Antibody Fv design against a methylated-DNA--[protein]-cysteine S-methyltransferase

The surface covered by the starting antibody Fv is mostly helical, with short loops between the helices, and mixes exposed basic side chains with nonpolar patches. It belongs to a methylated-DNA--[protein]-cysteine S-methyltransferase from Armatimonadota, and the sequence shown may be one domain of that protein. All structures and outcomes here are computed predictions, with no experimental check.

Target: MDELWELVKKIPRGRVAAYGALGAALSRPVSGYLVGRMMANCPPDVPWWRVVDRHGKMVVAKRDPVAAETQRRRLENEKTEMADEDTVSPSAFIDPDLL

Starting Fv: VH: QVQLQQSGAELVKPGASVKISCKASGYTFASYVMNWVKQRPGKGLEWIGQILPQYDIKNYNGKFKGKATLTADKSSSTAYMQFSSLTSEDSAVYFCARMLVGFSGGFDYWGQGTTLTVSS VL: DIQMTQTTSSLSASLGDRVSISCRASQDIGNNLNWYQQKPDGTVKLLIHYADQLHSGVPSRFSGSGFGTDYSLTITNLEQEDIATYFCQQVYFSPWTFGAGTKLEIK

The predicted pose of the binder on its target:
Amino acid sequence: MDELWELVKKIPRGRVAAYGALGAALSRPVSGYLVGRMMANCPPDVPWWRVVDRHGKMVVAKRDPVAAETQRRRLENEKTEMADEDTVSPSAFIDPDLL
Amino acid sequence: QVQLQQSGAELVKPGASVKISCKASGYTFASYVMNWVKQRPGKGLEWIGQILPQYDIKNYNGKFKGKATLTADKSSSTAYMQFSSLTSEDSAVYFCARMLVGFSGGFDYWGQGTTLTVSS
Amino acid sequence: DIQMTQTTSSLSASLGDRVSISCRASQDIGNNLNWYQQKPDGTVKLLIHYADQLHSGVPSRFSGSGFGTDYSLTITNLEQEDIATYFCQQVYFSPWTFGAGTKLEIK
Repeated sequence: MDELWELVKKIPRGRVAAYGALGAALSRPVSGYLVGRMMANCPPDVPWWRVVDRHGKMVVAKRDPVAAETQRRRLENEKTEMADEDTVSPSAFIDPDLL
Repeated sequence: QVQLQQSGAELVKPGASVKISCKASGYTFASYVMNWVKQRPGKGLEWIGQILPQYDIKNYNGKFKGKATLTADKSSSTAYMQFSSLTSEDSAVYFCARMLVGFSGGFDYWGQGTTLTVSS
Repeated sequence: DIQMTQTTSSLSASLGDRVSISCRASQDIGNNLNWYQQKPDGTVKLLIHYADQLHSGVPSRFSGSGFGTDYSLTITNLEQEDIATYFCQQVYFSPWTFGAGTKLEIK
């Protein structure tokens, strides 16, 4: 649990990482699905808005519309490259193994 | 000290409108999601909706869309819930409740409740 | 919408007892489960969040457990002030839904 939060904290402003890539980068790897479940309860000092699915979509949108809109606005404020209004550009992704 | 102070009890007629206030103090009002909850006598709790004042983002339980309107005034740290076209089914106690910092968390502070009675 | 089921609507127990209140979600919600206490005067307090995390200021005789779909609130060394109705709530998938409540009485 703490390892995941520390990894997410290392994602730079304007960049994002995929749930599955984060899960694979942990010392005891877990699925992107489990990472997504854990992220629903992340601590407030963790930049949760920098985590998206591998297609650049904000998965939380279906579960929590207020959280999804907040995520979108924070990514915009950080100048994250977007492929379209609701999709983060592939150019914005980082590899968590390099963090 | 975090406090949520709600406006007083309302006795209104069917078809009327009412606006219930929730004045927040002791924390950064704009940064926390404010929730509204309905409780009829002897019934459980129903979530009505929420507002994040920082971005004026709202989300409603589909059951209450068109019935309830949520607003917030950041300058006065006050959240509002307005009902329209009241019926006897709207008679209930209404709470405002702050969500823990972040999203999808517990409601850690609740207002004292506002009793609404809709009677002909 | 996720349905939260508390099959026991009321529960009667003696001072000093240990009681457990059950809550079941209609689908997997992980640890996204809260417990609330509502006193007879209507006052509502958060007891447990994230299924098993005791909220600040809540007595340690309260505890929560569960993950996925089945959850319990346990109260040990029952005291008079524990007369209340206890609600579970899921916060995984909007709308945030509550169980119907379990009323605890001391005989």

Numbering runs sequentially along each chain rather than following an antibody scheme. Binder residues are labelled heavy-chain or light-chain, and all others belong to the target.

At the start, CDR-H2 lies along the target helix from P65 to R73, CDR-H3 reaches P44, W48 and that same helix, and CDR-L3 meets K62, R63 and D64. The other light-chain loops touch R37 and N41. Each round is compared with the reference, the best design up to that point.

Round 1 makes heavy-chain G106R in CDR-H3, where the glycine has no lasting contact with the target. Predicted binding is improved, and this design becomes the reference. The arginine hydrogen-bonds to N41, probably because its long polar side chain spans a gap that glycine leaves open. The loop's other contacts shift too: heavy-chain V101 gains W48 and T70, while heavy-chain F103 gives up W48, V66 and A67.

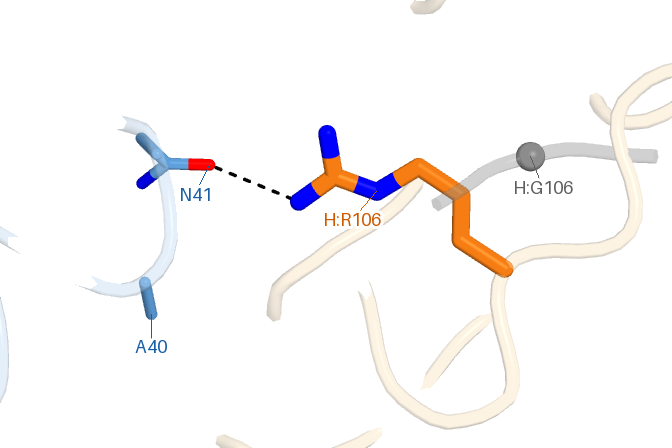
Heavy-chain G106R near A40 and N41, with the old side chain in gray, the new one in orange and target residues in blue. In every panel, a dashed line is a polar contact in that particular model; the text counts only contacts that most of the models share.

Round 2 pairs heavy-chain Y55K with light-chain S94R. The tyrosine rests against T70 and R73 and hydrogen-bonds to R73 through its backbone, while the serine shares a backbone hydrogen bond with K62. The variant is far inferior by the score and is dropped. The model cannot place it reliably, so no new contacts can be read. Both changes put positive charge near basic target residues, making repulsion plausible, though neither can be blamed alone.

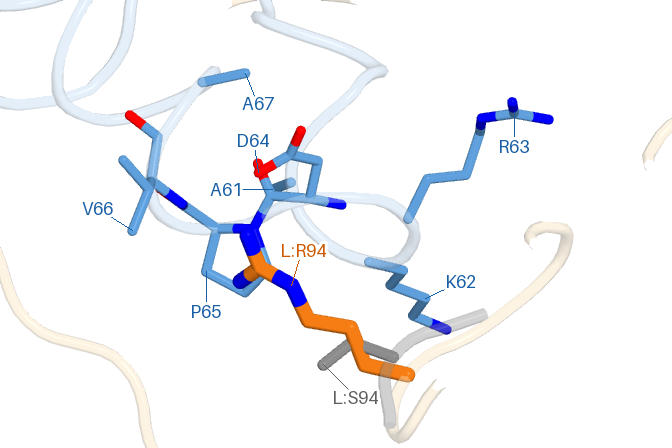
Light-chain S94R beside K62, R63 and D64, with the variant laid onto the earlier design's pose.

In round 3, heavy-chain I57Y replaces a CDR-H2 isoleucine that lies against V66, E69 and R73. Predicted binding is reduced, and the isoleucine stays. The tyrosine touches V66, E69 and T70 and hydrogen-bonds to R73, but nearby heavy-chain Y55 loses its T70 contact and its backbone bond to R73. The larger ring seems to compete with its neighbour for the same stretch of helix.

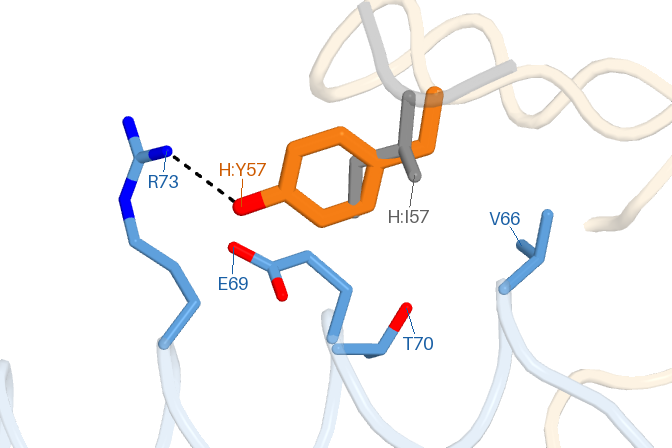
Heavy-chain I57Y with V66, E69, T70 and R73.

Round 4 combines heavy-chain V33I, at a valine that only grazes V66, with heavy-chain Y55G, which removes the ring lying on T70 and R73. Predicted binding is greatly reduced, and neither change is kept. No dependable binding arrangement emerges. Glycine gives up the ring's surface and may loosen CDR-H2, but crowding by the isoleucine could also contribute.

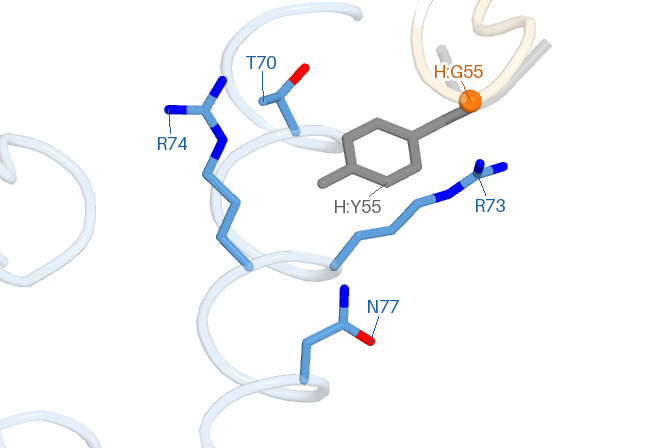
Heavy-chain Y55G near T70, R73 and R74.

Round 5 tries heavy-chain L52A and Y55F. The leucine covers V66 and T70, next to the tyrosine on T70 and R73. Predicted binding is essentially unchanged, so the reference stands. The alanine only brushes V66 and T70, while the phenylalanine contacts T70, R73 and R74, and heavy-chain I57 picks up T70. Together with rounds 2 and 4, this suggests that the ring at heavy-chain 55 matters more than its hydroxyl.

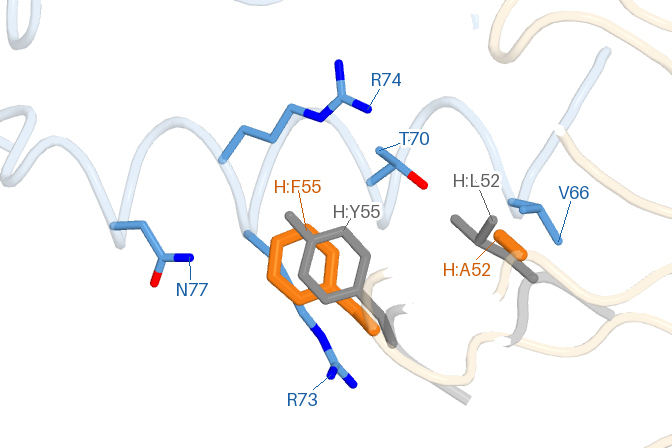
Heavy-chain Y55F and L52A with V66, T70, R73 and R74.

Round 6 makes light-chain V91T and F93I in CDR-L3, where the valine's backbone hydrogen-bonds to R63 and the phenylalanine leans on K62. The variant is level with the reference by the score and is not adopted. Threonine keeps the backbone bond and also bonds to R63 through its side chain, while isoleucine hardly reaches K62 or R63. A polar gain may offset lost packing, or both may matter little.

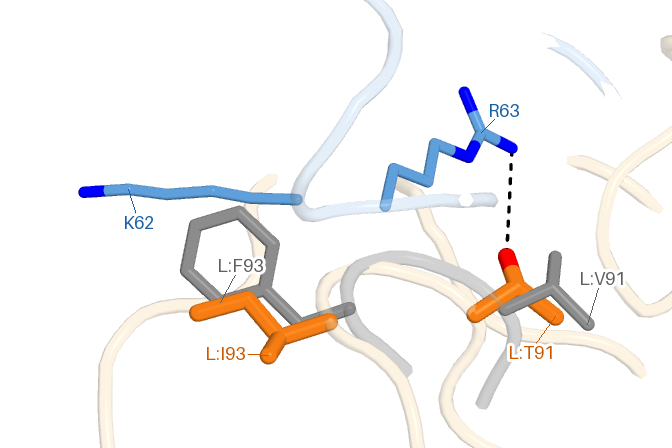
Light-chain F93I and V91T beside K62 and R63.

Heavy-chain Q50Y, in round 7, replaces a glutamine that sits against V66. Predicted binding is sharply reduced, and the glutamine is retained. The model finds no convincing placement for the variant. Since this is a lone change, the position is clearly sensitive, perhaps because a rigid ring cannot fit where the slimmer, flexible glutamine does.

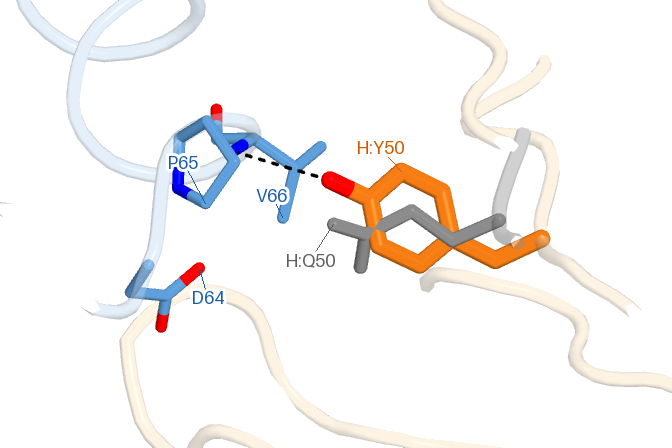
Heavy-chain Q50Y near D64, P65 and V66.

Round 8 tests light-chain N31G in CDR-L1, where the asparagine makes only glancing contact with R37. Predicted binding is about the same, and the change is not carried forward. Glycine has no persistent target contact, so the asparagine's light touch appears to contribute little.

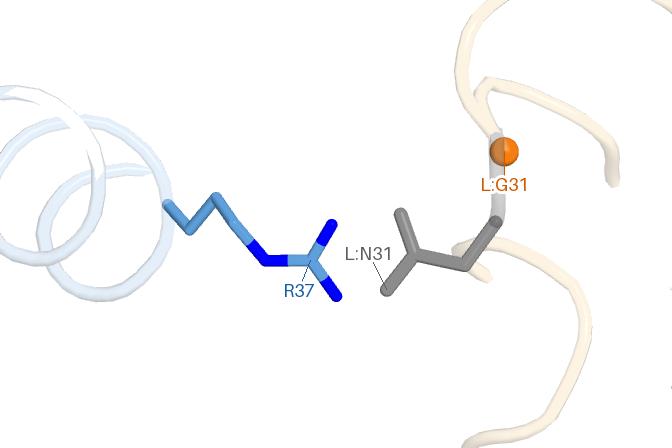
Light-chain N31G near R37.

Round 9 introduces light-chain S94L, at the serine whose backbone bonds to that of K62. The variant is inferior by the score and is set aside. Leucine contacts R63 and P65, but light-chain W96 loses its hydrogen bond to the R63 backbone, and heavy-chain Y55 loses its backbone bond to R73. The added bulk may push CDR-L3 out of close alignment with the target's main chain.

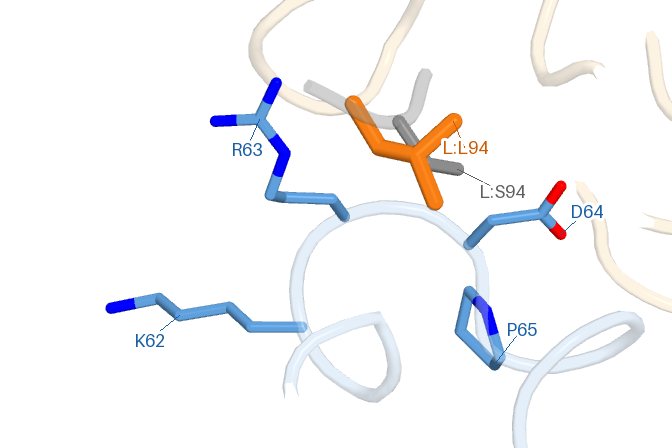
Light-chain S94L with K62, R63, D64 and P65.

Round 10 joins heavy-chain S31D with light-chain N32Y. The serine makes no regular target contact, and the asparagine hydrogen-bonds to R63. Predicted binding is improved, and both changes enter the reference. The tyrosine keeps a hydrogen bond to R63 and also lies against it, as aromatic rings often do with arginine. Elsewhere, light-chain Y50 gains R37 and heavy-chain R106 bonds to the A40 backbone. The aspartate remains out of contact, making the tyrosine the likelier contributor, although the pairing leaves that open.

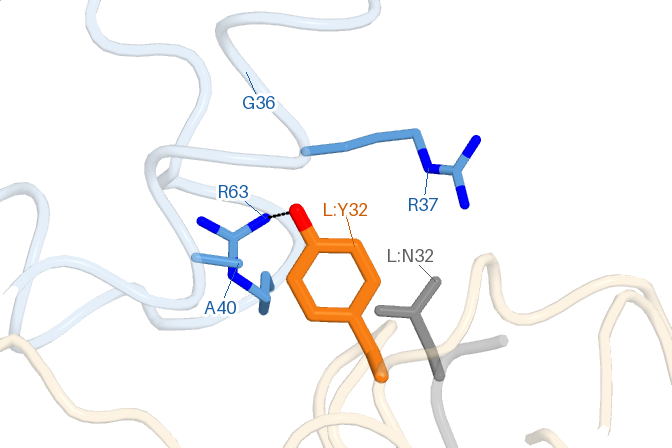
Light-chain N32Y with R37, A40 and R63.

In round 11, heavy-chain V101W and light-chain V91W replace a valine touching T70 and another that skims R63. The result is far inferior by the score, and both are discarded. Heavy-chain W101 contacts C42, P43, P44 and W48 and bonds to the C42 backbone, while light-chain W91 still scarcely meets R63. Heavy-chain L52 loses V66, and heavy-chain S104 loses D64. One or both bulky rings probably shift the Fv on the target, at a cost the new contacts do not repay.

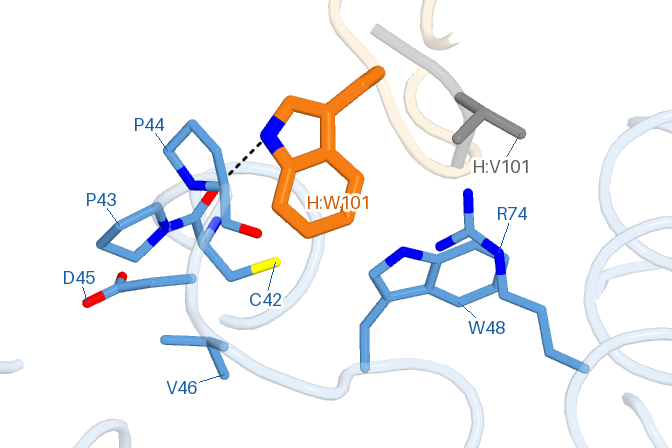
Heavy-chain V101W near C42, P43, P44 and W48, with the old binder laid onto the new pose.

Round 12 makes heavy-chain V101L and G105L, at the valine on T70 and a glycine with no consistent contact. The variant is superior by the score and becomes the reference. Heavy-chain L101 reaches W48, A67 and T70, and heavy-chain L105 lies against R63. Heavy-chain F103 gains Y19 and M39, and heavy-chain Y55 bonds to R74, although heavy-chain S104 leaves D64 and light-chain S94 loses its K62 bond. The leucines likely fill nonpolar space along CDR-H3, but their separate shares are unknown.

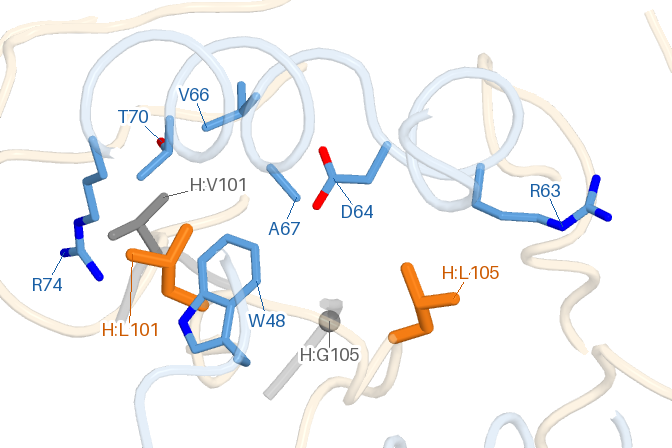
Heavy-chain V101L and G105L with W48, R63, A67 and T70.

Round 13 couples heavy-chain L101V with S104L. The leucine contacts W48, A67 and T70, and the serine just brushes A40. Predicted binding is reduced, so the reference holds. Valine keeps the same partners and adds a backbone bond to W48, while the new leucine meets A40, N41 and C42. However, the heavy-chain R106 bond to N41, the heavy-chain Y55 bond to R74 and the light-chain D52 salt bridge with R37 all disappear. The new leucine may displace the arginine, or the shorter valine may reseat the loop.

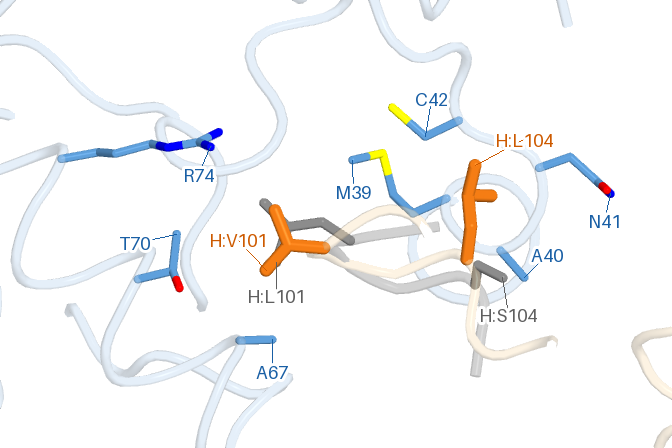
Heavy-chain L101V and S104L with A40, N41, C42, A67 and T70.

Light-chain W96F, in round 14, alters a tryptophan that contacts R63 and D64 and hydrogen-bonds to the R63 backbone. Predicted binding is greatly reduced, and the tryptophan stays. Phenylalanine retains only D64. Light-chain Y92 also loses its backbone bond to R63, and the heavy-chain bonds to N41 and R74 go. The smaller ring lacks the indole NH donor, which suggests that tryptophan's size and hydrogen bonding help anchor the whole interface.

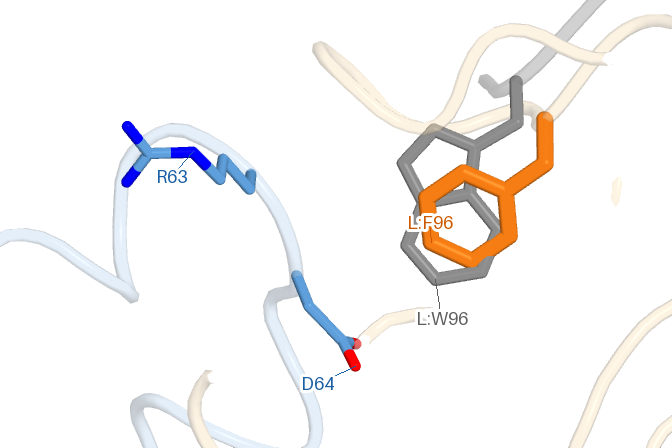
Light-chain W96F beside R63 and D64.

Round 15 shortens two side chains with heavy-chain L100V and light-chain Y32A, which rest on P44 and R63 respectively. This variant is far inferior by the score and is not kept. Valine loses touch with the target, alanine only grazes R63, and the same bonds to N41, R63 and R74 vanish as in round 14. Lost packing at either site could explain the result.

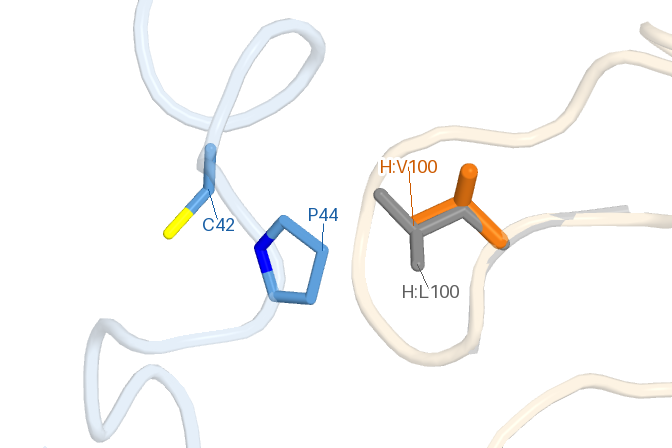
Heavy-chain L100V near C42 and P44.

Round 16 brings together heavy-chain I57L, at the isoleucine on V66, E69 and R73, and heavy-chain S104Y, at the serine brushing A40. Predicted binding is effectively unchanged, and the reference remains. Leucine keeps the same partners, and tyrosine makes little contact with A40, so the similar aliphatic side chain seems to fit while the ring adds little. The light-chain D52 salt bridge with R37 is lost without evident cost.

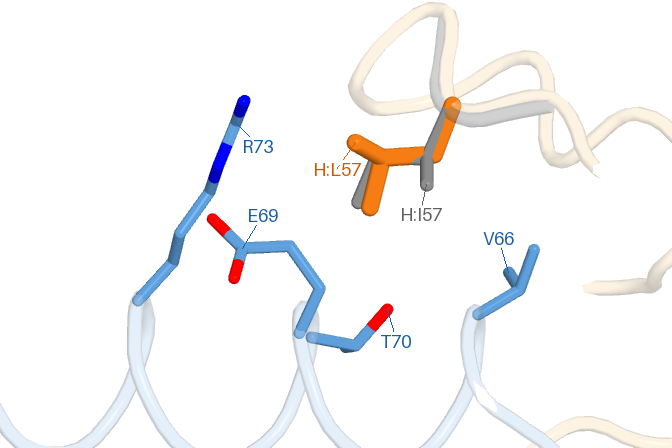
Heavy-chain I57L with V66, E69, T70 and R73.

The best design overall is the one from round 12, carrying heavy-chain S31D, V101L, G105L and G106R and light-chain N32Y. Its predicted binding is greatly improved over the start, and its interface is modelled with confidence.

Final Fv: VH: QVQLQQSGAELVKPGASVKISCKASGYTFADYVMNWVKQRPGKGLEWIGQILPQYDIKNYNGKFKGKATLTADKSSSTAYMQFSSLTSEDSAVYFCARMLLGFSLRFDYWGQGTTLTVSS VL: DIQMTQTTSSLSASLGDRVSISCRASQDIGNYLNWYQQKPDGTVKLLIHYADQLHSGVPSRFSGSGFGTDYSLTITNLEQEDIATYFCQQVYFSPWTFGAGTKLEIK

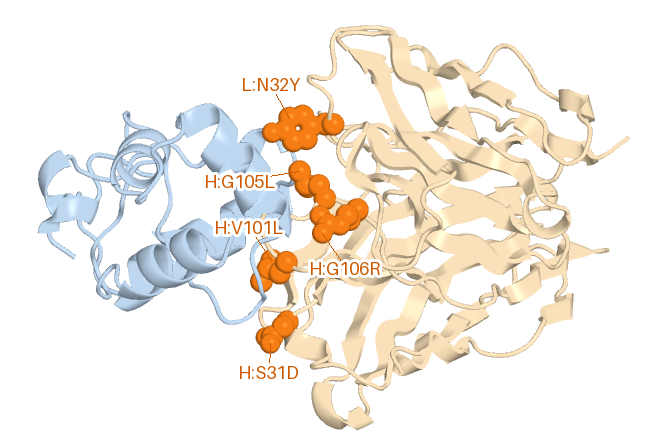
The whole final complex, with the target in pale blue, the binder in pale orange and side chains that differ from the start as orange spheres.

The predictions favor a binder that closely surrounds R63 and D64. Light-chain W96 has the clearest support, supplying a broad ring and a hydrogen bond to the target backbone, with light-chain Y32 and Y92 and heavy-chain L105 also against R63. Along the helix from V66 to R74, they favor glutamine over tyrosine at heavy-chain 50, an aromatic ring at heavy-chain 55 and a medium aliphatic side chain at heavy-chain 57. In CDR-H3, the preferred design has leucines at heavy-chain 100 and 101 for P44 and W48, heavy-chain F103 against Y19, M39, W48 and V60, and a long hydrogen-bond donor, arginine, at heavy-chain 106 for A40 and N41.

The predictions argue against tyrosine at heavy-chain 50 or 57, a residue bulkier than serine at light-chain 94, and phenylalanine at light-chain 96. Evidence from paired changes also cautions against added positive charge near K62, R63 and R73, tryptophans at heavy-chain 101 and light-chain 91, and trimming the side chains on P44 and R63. Light-chain 31 appears tolerant, as do heavy-chain 52 and light-chain 93 in the pairs tried. New contacts tend to help predicted binding where they fill unused space, and to hurt it where they displace the bonds that seat the loops.